# Mutating a nanobody against Taeniidae dynein light chain

The target is dynein light chain from Taeniidae.

Target sequence: MAFGDVRRHSTGYSGTRWPPTRVIIRITDMTEEMQKMAVNTASDALESCHKLGDIAAFIKKSFDVQLYSGWMCVVGRSFGSQVTHQIQHYIYFFIRDLAILLWKCD

Starting nanobody, numbered sequentially along the chain: QVQLQESGGGLVQPGGSLRLSCIASGRTSSIFWMGWFRQVPGKERTFVSGIYNKDDFTYYVNSVKGRFTISRDRAKNTVYLQMNSLKPEDTAVYYCAALSRRNLSTYWGQGTQVTVSS

Computed backbone of the complex, before any changes:
């Protein structure tokens, strides 16, 4: 549950608020746990990459390993989108000034 | 390059417990995620649990929630899977995996057999 600028806390409570500071979840049908995976992976991508395409590739490839193949990711500052996705496999969120769309179409 | 070595598998009765270990060696500083998968012969490898190195966030497949706990020892570059209340359907080869920031590489262990049998 903890992410980014916060730490893990005792049983039944994380001092980490959800969503973390500078994260805005816009639209999703993912479980809260899967949303946390997306945000954690995106945070790691931002620490490892600076080009938008590399960030998108990092997130997609990480999800393909963790949650089976078929994931797609778009990263940008401003874009429109319309995609088909499996139920509970769609998230659109911001981390800082980046918009991230992550979904599985199979 | 990263090498992963699992241990701790074995034969156990239903309701029993096992603790799996996965030791990472080599270029481990770039590992950002480690996890466990399992595979039954003739079926695809499936996710069990994972942990993010940055904040120790953990995630589990629903079938093991409340029974399995993933944890880590950073000093030993080791991830554990504590498996309690084991059921026959938990019988599988368990694989450790790691994701590395370096070229986003995936590393796999050799697997350790867990057999839950009455």
């Amino acid at each position: 549950m903890a992410f980014g600028d916060v730490r893990r806390h005792s049983t039944g409570y994380s001092g980490t608020r959800w969503p973390p500071t500078r994260v805005i979840i816009r639209i999703t049908d993912m479980t809260e746990e899967m949303q946390k995976m997306a945000v954690n992976t995106a945070s790691d991508a931002l620490e490892s990459c600076h080009k938008l395409g590399d960030i998108a590739a990092f997130i997609k490839k990480s999800f393909d390993v963790q949650l089976y193949s078929g994931w797609m990711c778009v990263v940008g500052r401003s874009f429109g989108s319309q995609v088909t996705h499996q139920i509970q496999h769609y998230i659109y969120f911001f981390i800082r000034d980046l918009a991230i769309l992550l979904w599985k179409c199979d | 390059q990263v090498q992963l070595q699992e241990s701790g598998g074995g034969l156990v009765q239903p309701g029993g417990s096992l603790r799996l270990s996965c030791i990472a060696s080599g270029r481990t500083s770039s590992i950002f995620w480690m996890g466990w998968f399992r595979q039954v012969p003739g079926k695809e490898r499936t996710f069990v649990s994972g942990i993010y190195n940055k904040d120790d966030f953990t995630y589990y497949v629903n079938s093991v929630k409340g029974r399995f706990t993933i944890s880590r020892d950073r000093a030993k570059n080791t991830v554990y899977l504590q498996m309690n209340s084991l059921k026959p359907e938990d019988t599988a080869v368990y694989y450790c995996a790691a994701l590395s920031r370096r070229n986003l590489s995936t590393y796999w262990g050799q697997g350790t057999q867990v057999t839950v049998s009455s």

All structures and outcomes here are computational predictions, and none has been tested in the laboratory.

## 1. Tyr52Leu

What happens when leucine replaces Tyr52 in the binder's CDR2 loop?

Result: The mutation is predicted to diminish binding sharply. Tyr52 lies against target Met37 and Asn40 and hydrogen-bonds to Thr41, Gln66 and the Met37 backbone. Leucine lacks both ring and hydroxyl, which may explain why the variant has no reliable placement on the target.

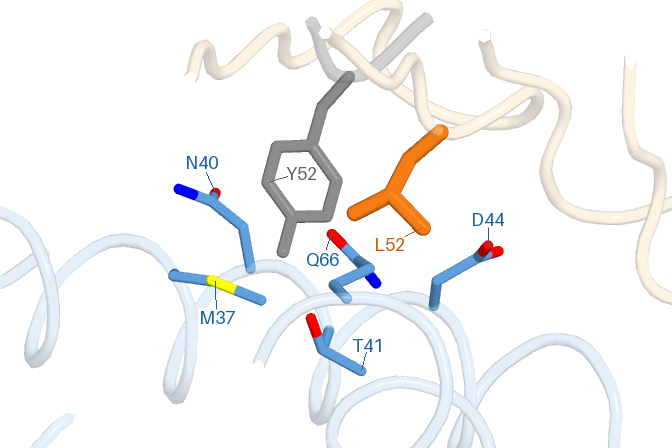
Tyr52Leu near target Met37, Asn40, Thr41 and Gln66, with the old side chain gray, the new one orange and target residues blue. Only one of the repeated predictions is pictured each time, with dashes for its possible hydrogen bonds; the text goes by what most predictions agree on, which may be fewer bonds.

## 2. Tyr52Arg

How does arginine, a long hydrogen-bond donor, fare at the same position?

Result: It too is predicted to diminish binding greatly. No convincing complex forms, suggesting that a flexible, charged donor cannot reproduce tyrosine's fit around target Met37 and Thr41.

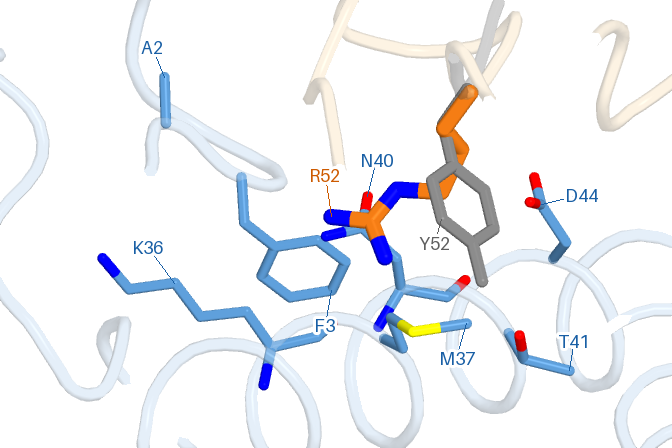
Tyr52Arg overlaid on the baseline pose, near target Met37, Asn40 and Thr41.

## 3. Lys54Arg

Does it matter which positive side chain occupies CDR2 position 54?

Result: Arginine is predicted to boost binding, and this variant becomes the baseline. Lysine forms a salt bridge with target Glu47 and a hydrogen bond to Ser43. Arginine bridges to Asp44 as well as Glu47 and bonds to the Ser43 backbone, so its broad guanidinium group seems well suited to this acidic patch. Nearby, binder Asp55 gains a hydrogen bond to target Asn40.

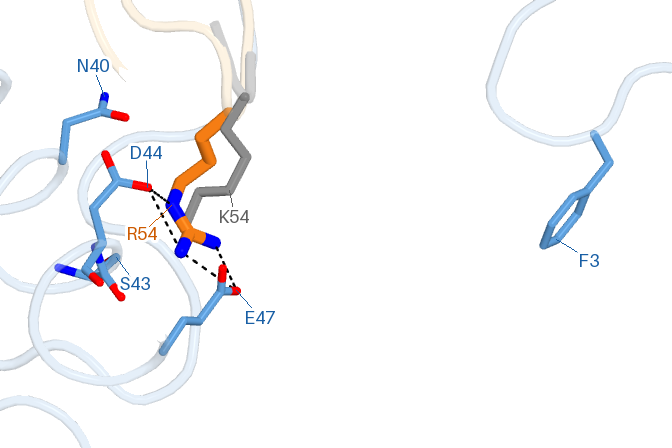
Lys54Arg beside target Ser43, Asp44 and Glu47.

## 4. Leu104Ala

What comes of trimming CDR3's Leu104 to alanine?

Result: The smaller residue is predicted to boost binding and joins the baseline. Alanine rests against target Phe58 and Lys61 just as leucine does, while binder Thr106 recovers a contact with target Val65 that was lost in variant 3. Less bulk may let the loop settle more comfortably.

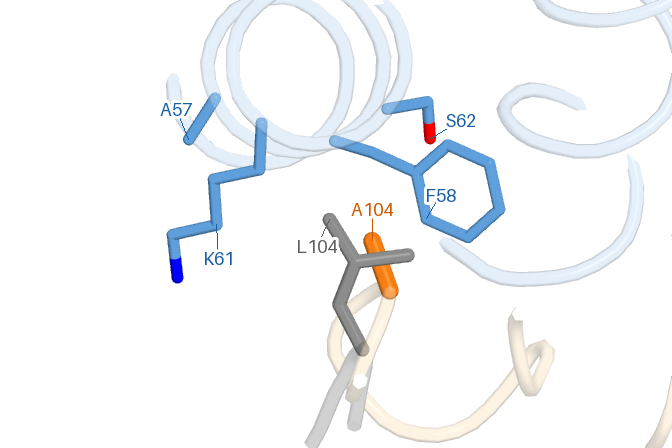
Leu104Ala beside target Phe58 and Lys61.

## 5. Phe32Leu

And if leucine takes the place of Phe32 in CDR1?

Result: Predicted binding is essentially unchanged, so Phe32 stays. Either side chain sits against target Asp44 and Phe58, suggesting that the ring is dispensable. Binder Leu99 also trades target Ser62, Val65 and Gln66 for Phe58, with no net benefit.

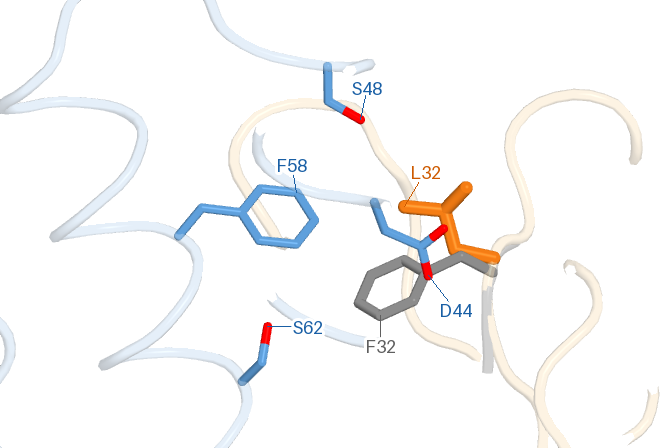
Phe32Leu beside target Asp44 and Phe58.

## 6. Tyr52Asn + Arg54Ile + Asp55His + Phe57Asp

How does CDR2 respond to these four mutations together?

Result: The set is predicted to diminish binding severely, leaving no dependable binding arrangement. It removes the Tyr52 ring, the charge that pairs Arg54 with target Asp44 and Glu47, and the Phe57 ring lying along target Tyr13, Glu33 and Lys36. It also replaces Asp55, a partner of target Asn40. No single mutation can be assigned the blame.

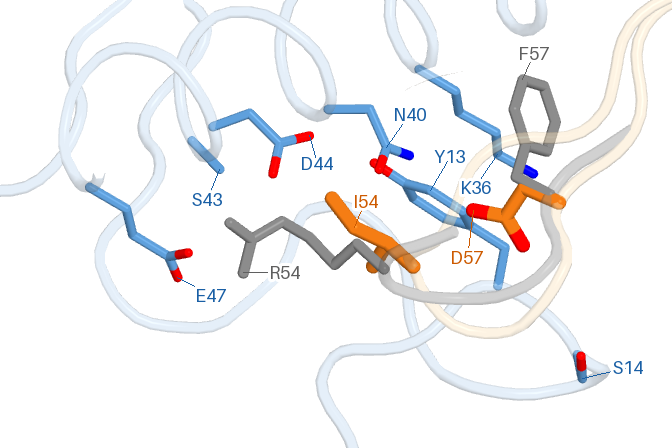
Arg54Ile + Phe57Asp overlaid on the baseline pose, near target Tyr13, Lys36, Asp44 and Glu47.

## 7. Tyr59Leu

What does leucine do in place of CDR2's Tyr59?

Result: This swap is predicted to diminish binding. Leucine keeps contact with target Met37 and reaches Glu33, but cannot make tyrosine's hydrogen bond to Gln66. Binder Tyr52 and Arg54 also lose their hydrogen bonds to the target backbone, so the cost may be spread across the loop.

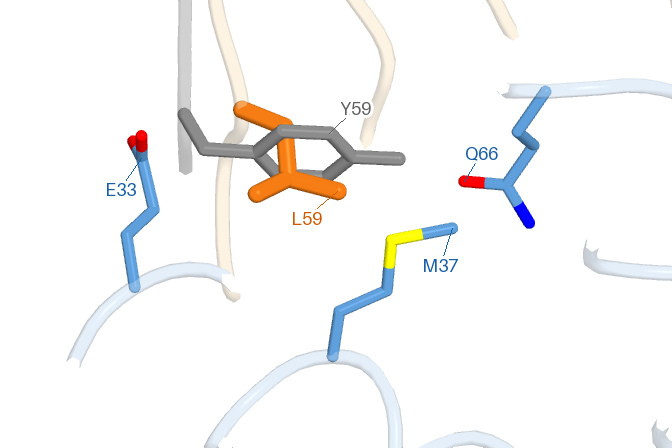
Tyr59Leu among target Glu33, Met37 and Gln66.

## 8. Phe32Leu + Tyr59Phe + Ser100Tyr + Asn103Ser

What follows when these mutations alter all three CDRs?

Result: Together they are predicted to diminish binding strongly, and the nanobody's position becomes uncertain. Tyr59Phe removes the hydroxyl that bonds to target Gln66, while Ser100Tyr adds bulk where serine only grazes target Phe58. Asn103Ser changes a marginal contact. Phe32Leu is neutral alone, which points to the other mutations or to their combination.

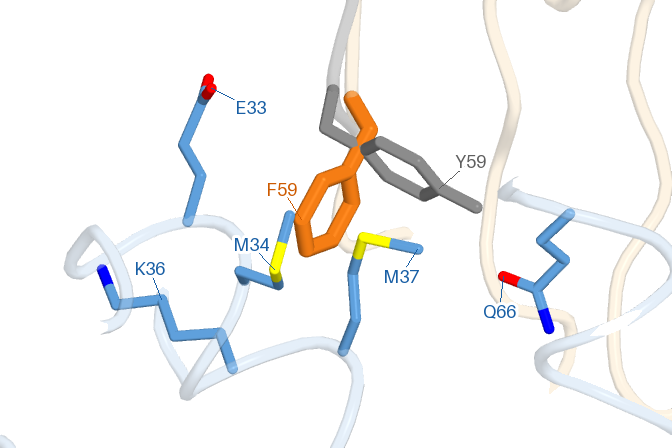
Tyr59Phe overlaid on the baseline pose, near target Glu33, Met37 and Gln66.

## 9. Arg54Asp

What is the effect of reversing the charge at binder position 54?

Result: Aspartate is predicted to diminish binding steeply. The salt bridges to target Asp44 and Glu47 disappear, and a negative charge now sits close to Asp44. Taken with the lysine and arginine results, this suggests that the patch favors a long, positive partner.

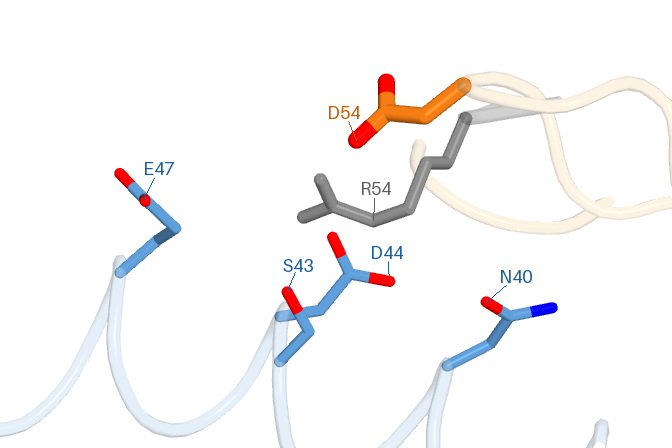
Arg54Asp beside target Ser43, Asp44 and Glu47.

## 10. Leu99Val

How does the shorter valine compare with Leu99 in CDR3?

Result: Shortening this side chain is predicted to diminish binding. Leucine spans target Ser62, Val65 and Gln66, whereas valine reaches only Val65. Binder Trp33 also loses its hydrogen bond to target Gln66. Leucine's extra length probably helps seat the nanobody along this helix.

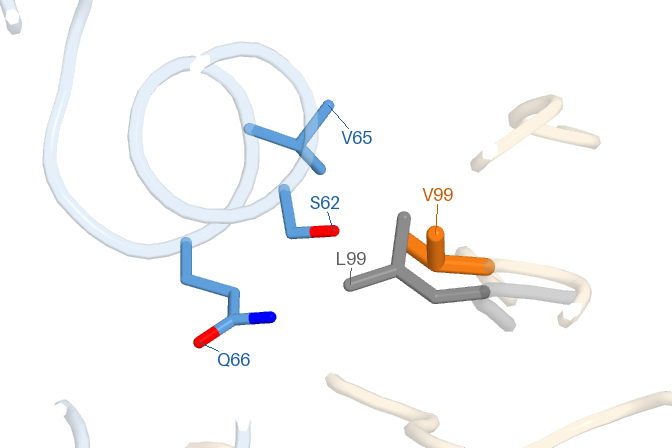
Leu99Val beside target Ser62, Val65 and Gln66.

## 11. Tyr52Arg

With Arg54 and Ala104 now in the baseline, what does arginine do at position 52?

Result: Once again it is predicted to diminish binding greatly, with no credible docking. The retained mutations apparently cannot make up for tyrosine's contacts with target Met37, Asn40, Thr41 and Gln66.

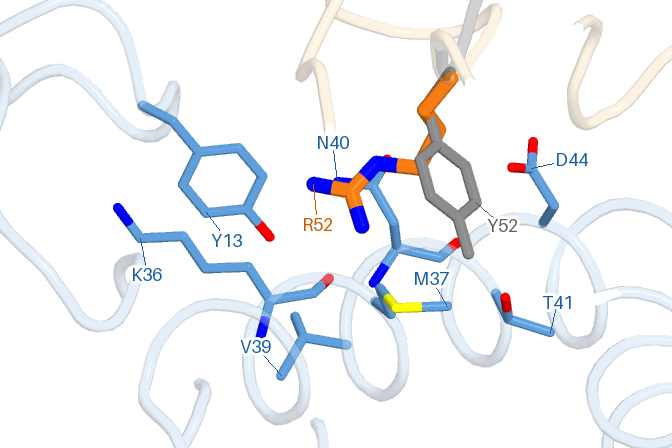
Tyr52Arg overlaid on the baseline pose, near target Met37, Asn40, Thr41 and Asp44.

## 12. Phe32Arg + Tyr52His + Asp55Leu + Ala104Phe

How does this mix of charge and size changes across the CDRs play out?

Result: The variant is predicted to diminish binding drastically and has no well-defined bound position. Histidine is aromatic but lacks the Tyr52 hydroxyl, and leucine lacks the polar group with which Asp55 can bond to target Asn40. Arg32 and Phe104 bring charge and bulk to binder positions facing target Phe58. Their individual effects cannot be separated.

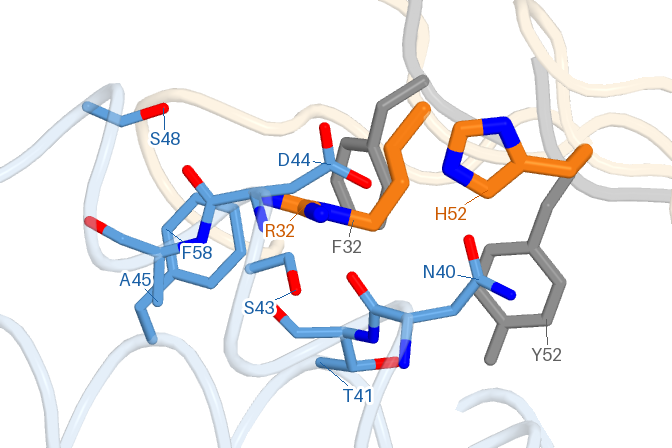
Phe32Arg + Tyr52His overlaid on the baseline pose, near target Asn40, Thr41, Asp44 and Phe58.

## 13. Arg102Pro

What happens when proline replaces Arg102 in CDR3?

Result: Proline is predicted to boost binding and is carried forward. Arg102 has no consistent partner on the target, while proline brushes target Ser48, Cys49 and Phe58. Binder Tyr52 also gains packing against target Thr41. Such modest changes hardly explain the gain, though proline may stiffen the loop in a useful shape.

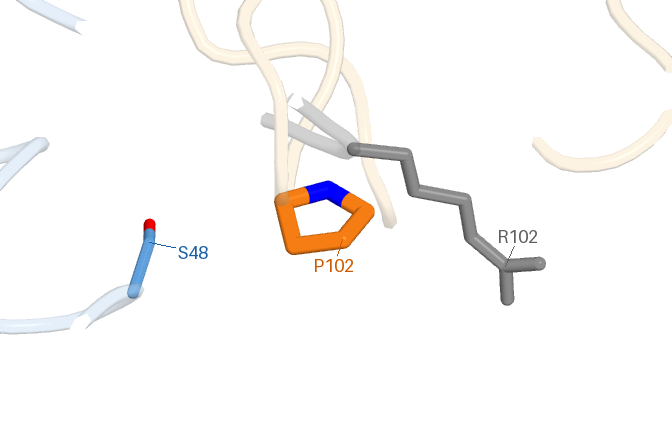
Arg102Pro near target Ser48.

## 14. Trp33Tyr + Asp56Phe + Asn103Tyr + Ala104Met

What about a smaller ring in CDR1 combined with larger residues in CDR2 and CDR3?

Result: This combination is predicted to diminish binding sharply, and no trustworthy complex emerges. It replaces Trp33, which leans on and hydrogen-bonds to target Gln66. Binder positions 103 and 104 grow beside target Phe58 and Lys61, while Asp56 has no stable contact to lose. Crowding and the loss of tryptophan are both plausible causes.

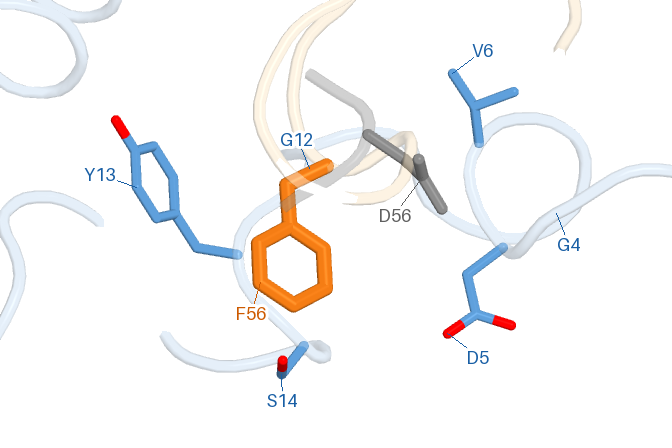
Asp56Phe overlaid on the baseline pose, near target Gly12, Tyr13 and Ser14.

## 15. Ser105Asp

Does a negative charge at CDR3 position 105 make a difference?

Result: Binding is predicted to stay about the same, and the baseline keeps serine. Ser105 only skims target Lys61, and aspartate forms no lasting contact despite its complementary charge. Binder Phe47 loses a backbone hydrogen bond to target Tyr68 without evident cost.

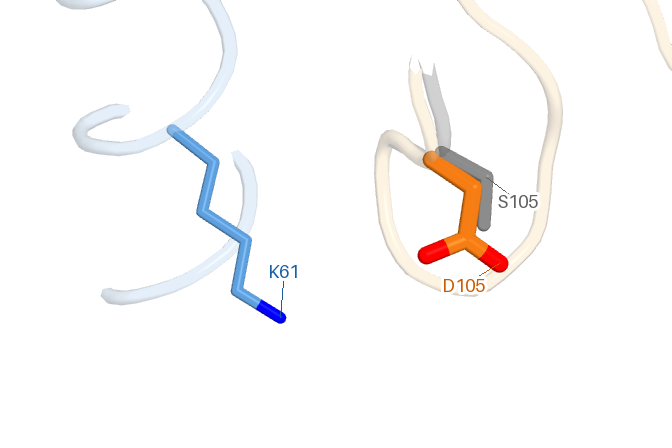
Ser105Asp near target Lys61.

## 16. Asp56Ser

What if serine removes the charge at CDR2 position 56?

Result: The mutation leaves predicted binding about level and is not kept. Aspartate makes no regular contact and serine only just reaches target Gly12, so this position appears peripheral.

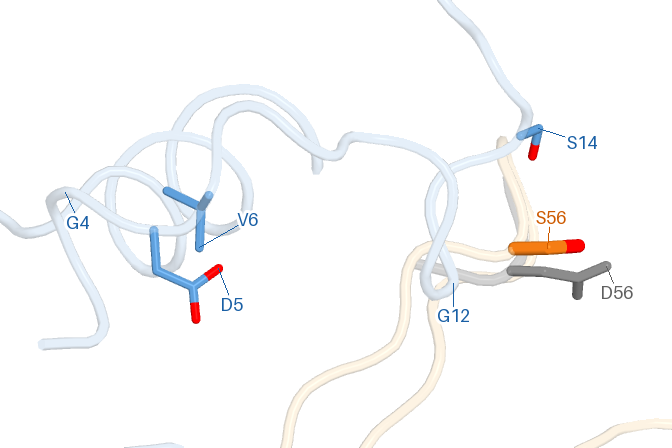
Asp56Ser near target Gly12 and Ser14.

## 17. Pro102Lys

How does lysine compare with proline at binder position 102?

Result: Restoring a positive side chain is predicted to diminish binding. Lysine gives up proline's light contacts with target Ser48, Cys49 and Phe58 and, like arginine before it, finds no steady partner. This fits the idea that proline helps through loop shape.

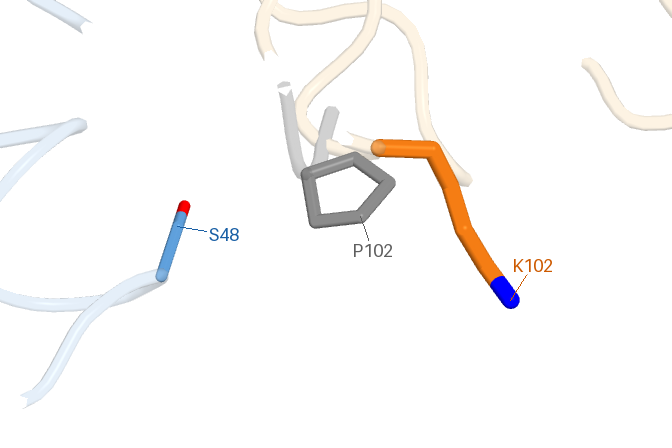
Pro102Lys near target Ser48.

## 18. Phe57Asn

What does a small polar residue do in place of CDR2's Phe57?

Result: Asparagine is predicted to diminish binding. Phenylalanine nestles against target Glu33, Lys36 and Met37, whereas asparagine makes only glancing contact with Tyr13, Lys36 and Asn40. The nonpolar portions of this target surface probably need a hydrophobic partner.

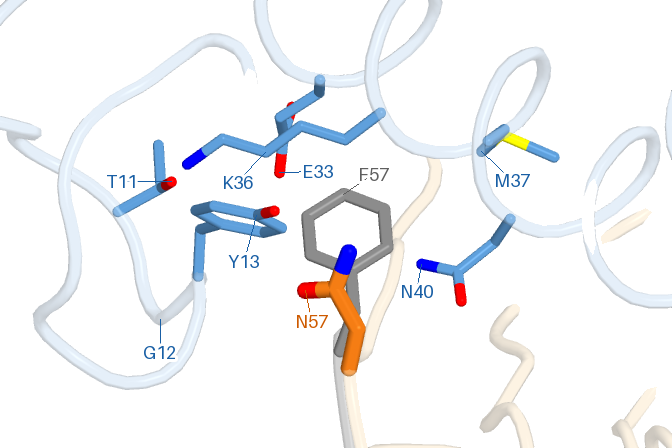
Phe57Asn among target Tyr13, Glu33, Lys36, Met37 and Asn40.

## 19. Asp55Asn + Phe57Leu + Asn103Ser + Thr106Val

How do these paired changes in CDR2 and CDR3 fare?

Result: The four together are predicted to boost binding and enter the baseline. Asn55 keeps the hydrogen bond to target Asn40 and adds a backbone-to-backbone bond with target Gly12. Leu57 stays hydrophobic, fitting against target Gly12, Lys36, Met37 and Asn40. Ser103 remains marginal, Val106 preserves the contact with target Val65, and binder Arg101 gains a hydrogen bond to the backbone of target Asp44. The new contacts cluster around CDR2, but no mutation can be credited alone.

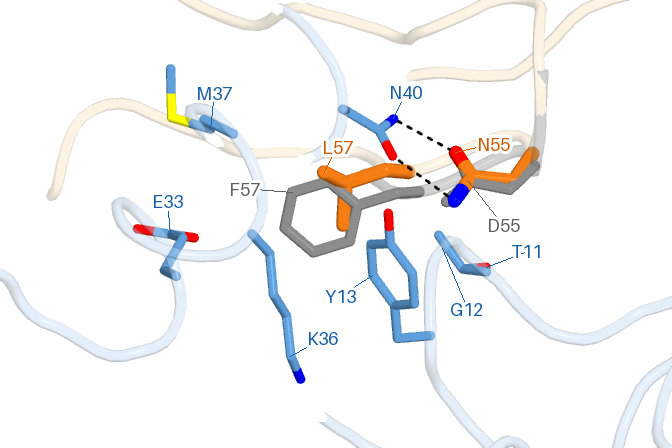
Asp55Asn + Phe57Leu among target Gly12, Lys36, Met37 and Asn40.

## What does this target want from a binder?

The best design is variant 19, carrying Lys54Arg + Asp55Asn + Phe57Leu + Arg102Pro + Asn103Ser + Leu104Ala + Thr106Val. This set is predicted to boost binding greatly over the starting nanobody, with a confidently modelled interface.

Final sequence: QVQLQESGGGLVQPGGSLRLSCIASGRTSSIFWMGWFRQVPGKERTFVSGIYNRNDLTYYVNSVKGRFTISRDRAKNTVYLQMNSLKPEDTAVYYCAALSRPSASVYWGQGTQVTVSS

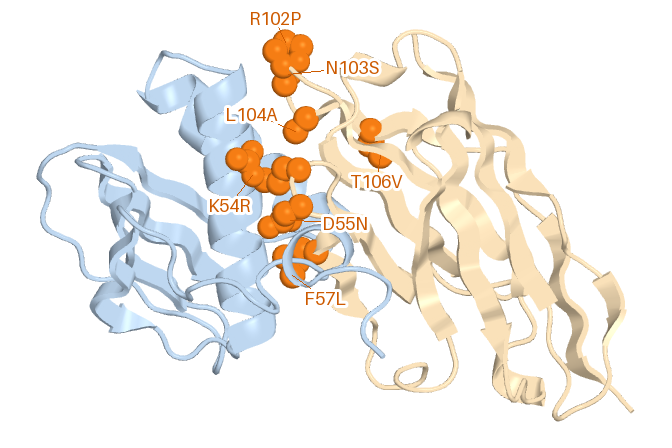
The whole final complex, with the target pale blue, the binder pale orange and side chains that differ from the start as orange spheres.

The predictions favor tyrosine at binder position 52, where it combines packing and hydrogen bonding around target Met37, Thr41 and Gln66. Binder Trp33 and Tyr59 also bond to Gln66, suggesting that aromatic residues with polar groups suit this region. Target Asp44 and Glu47 call for positive partners, supplied by binder Arg54 and Arg101. Framework Lys65 likewise pairs with target Glu33, although neither it nor Arg101 is mutated in any variant.

Elsewhere on the binder, the predictions favor hydrophobic side chains matched to the available space: phenylalanine or leucine at 32 and 57, leucine over valine at 99, and alanine over leucine at 104. Proline is preferred at 102, and Asn55 is part of a favorable set that engages the target loop at Gly12. The single mutations at binder positions 56 and 105 offer little.

The predictions argue against replacing the binder's Tyr52, placing a negative charge at 54, putting leucine at 59 or a small polar residue at 57, shortening Leu99, and returning a flexible, positive side chain to 102.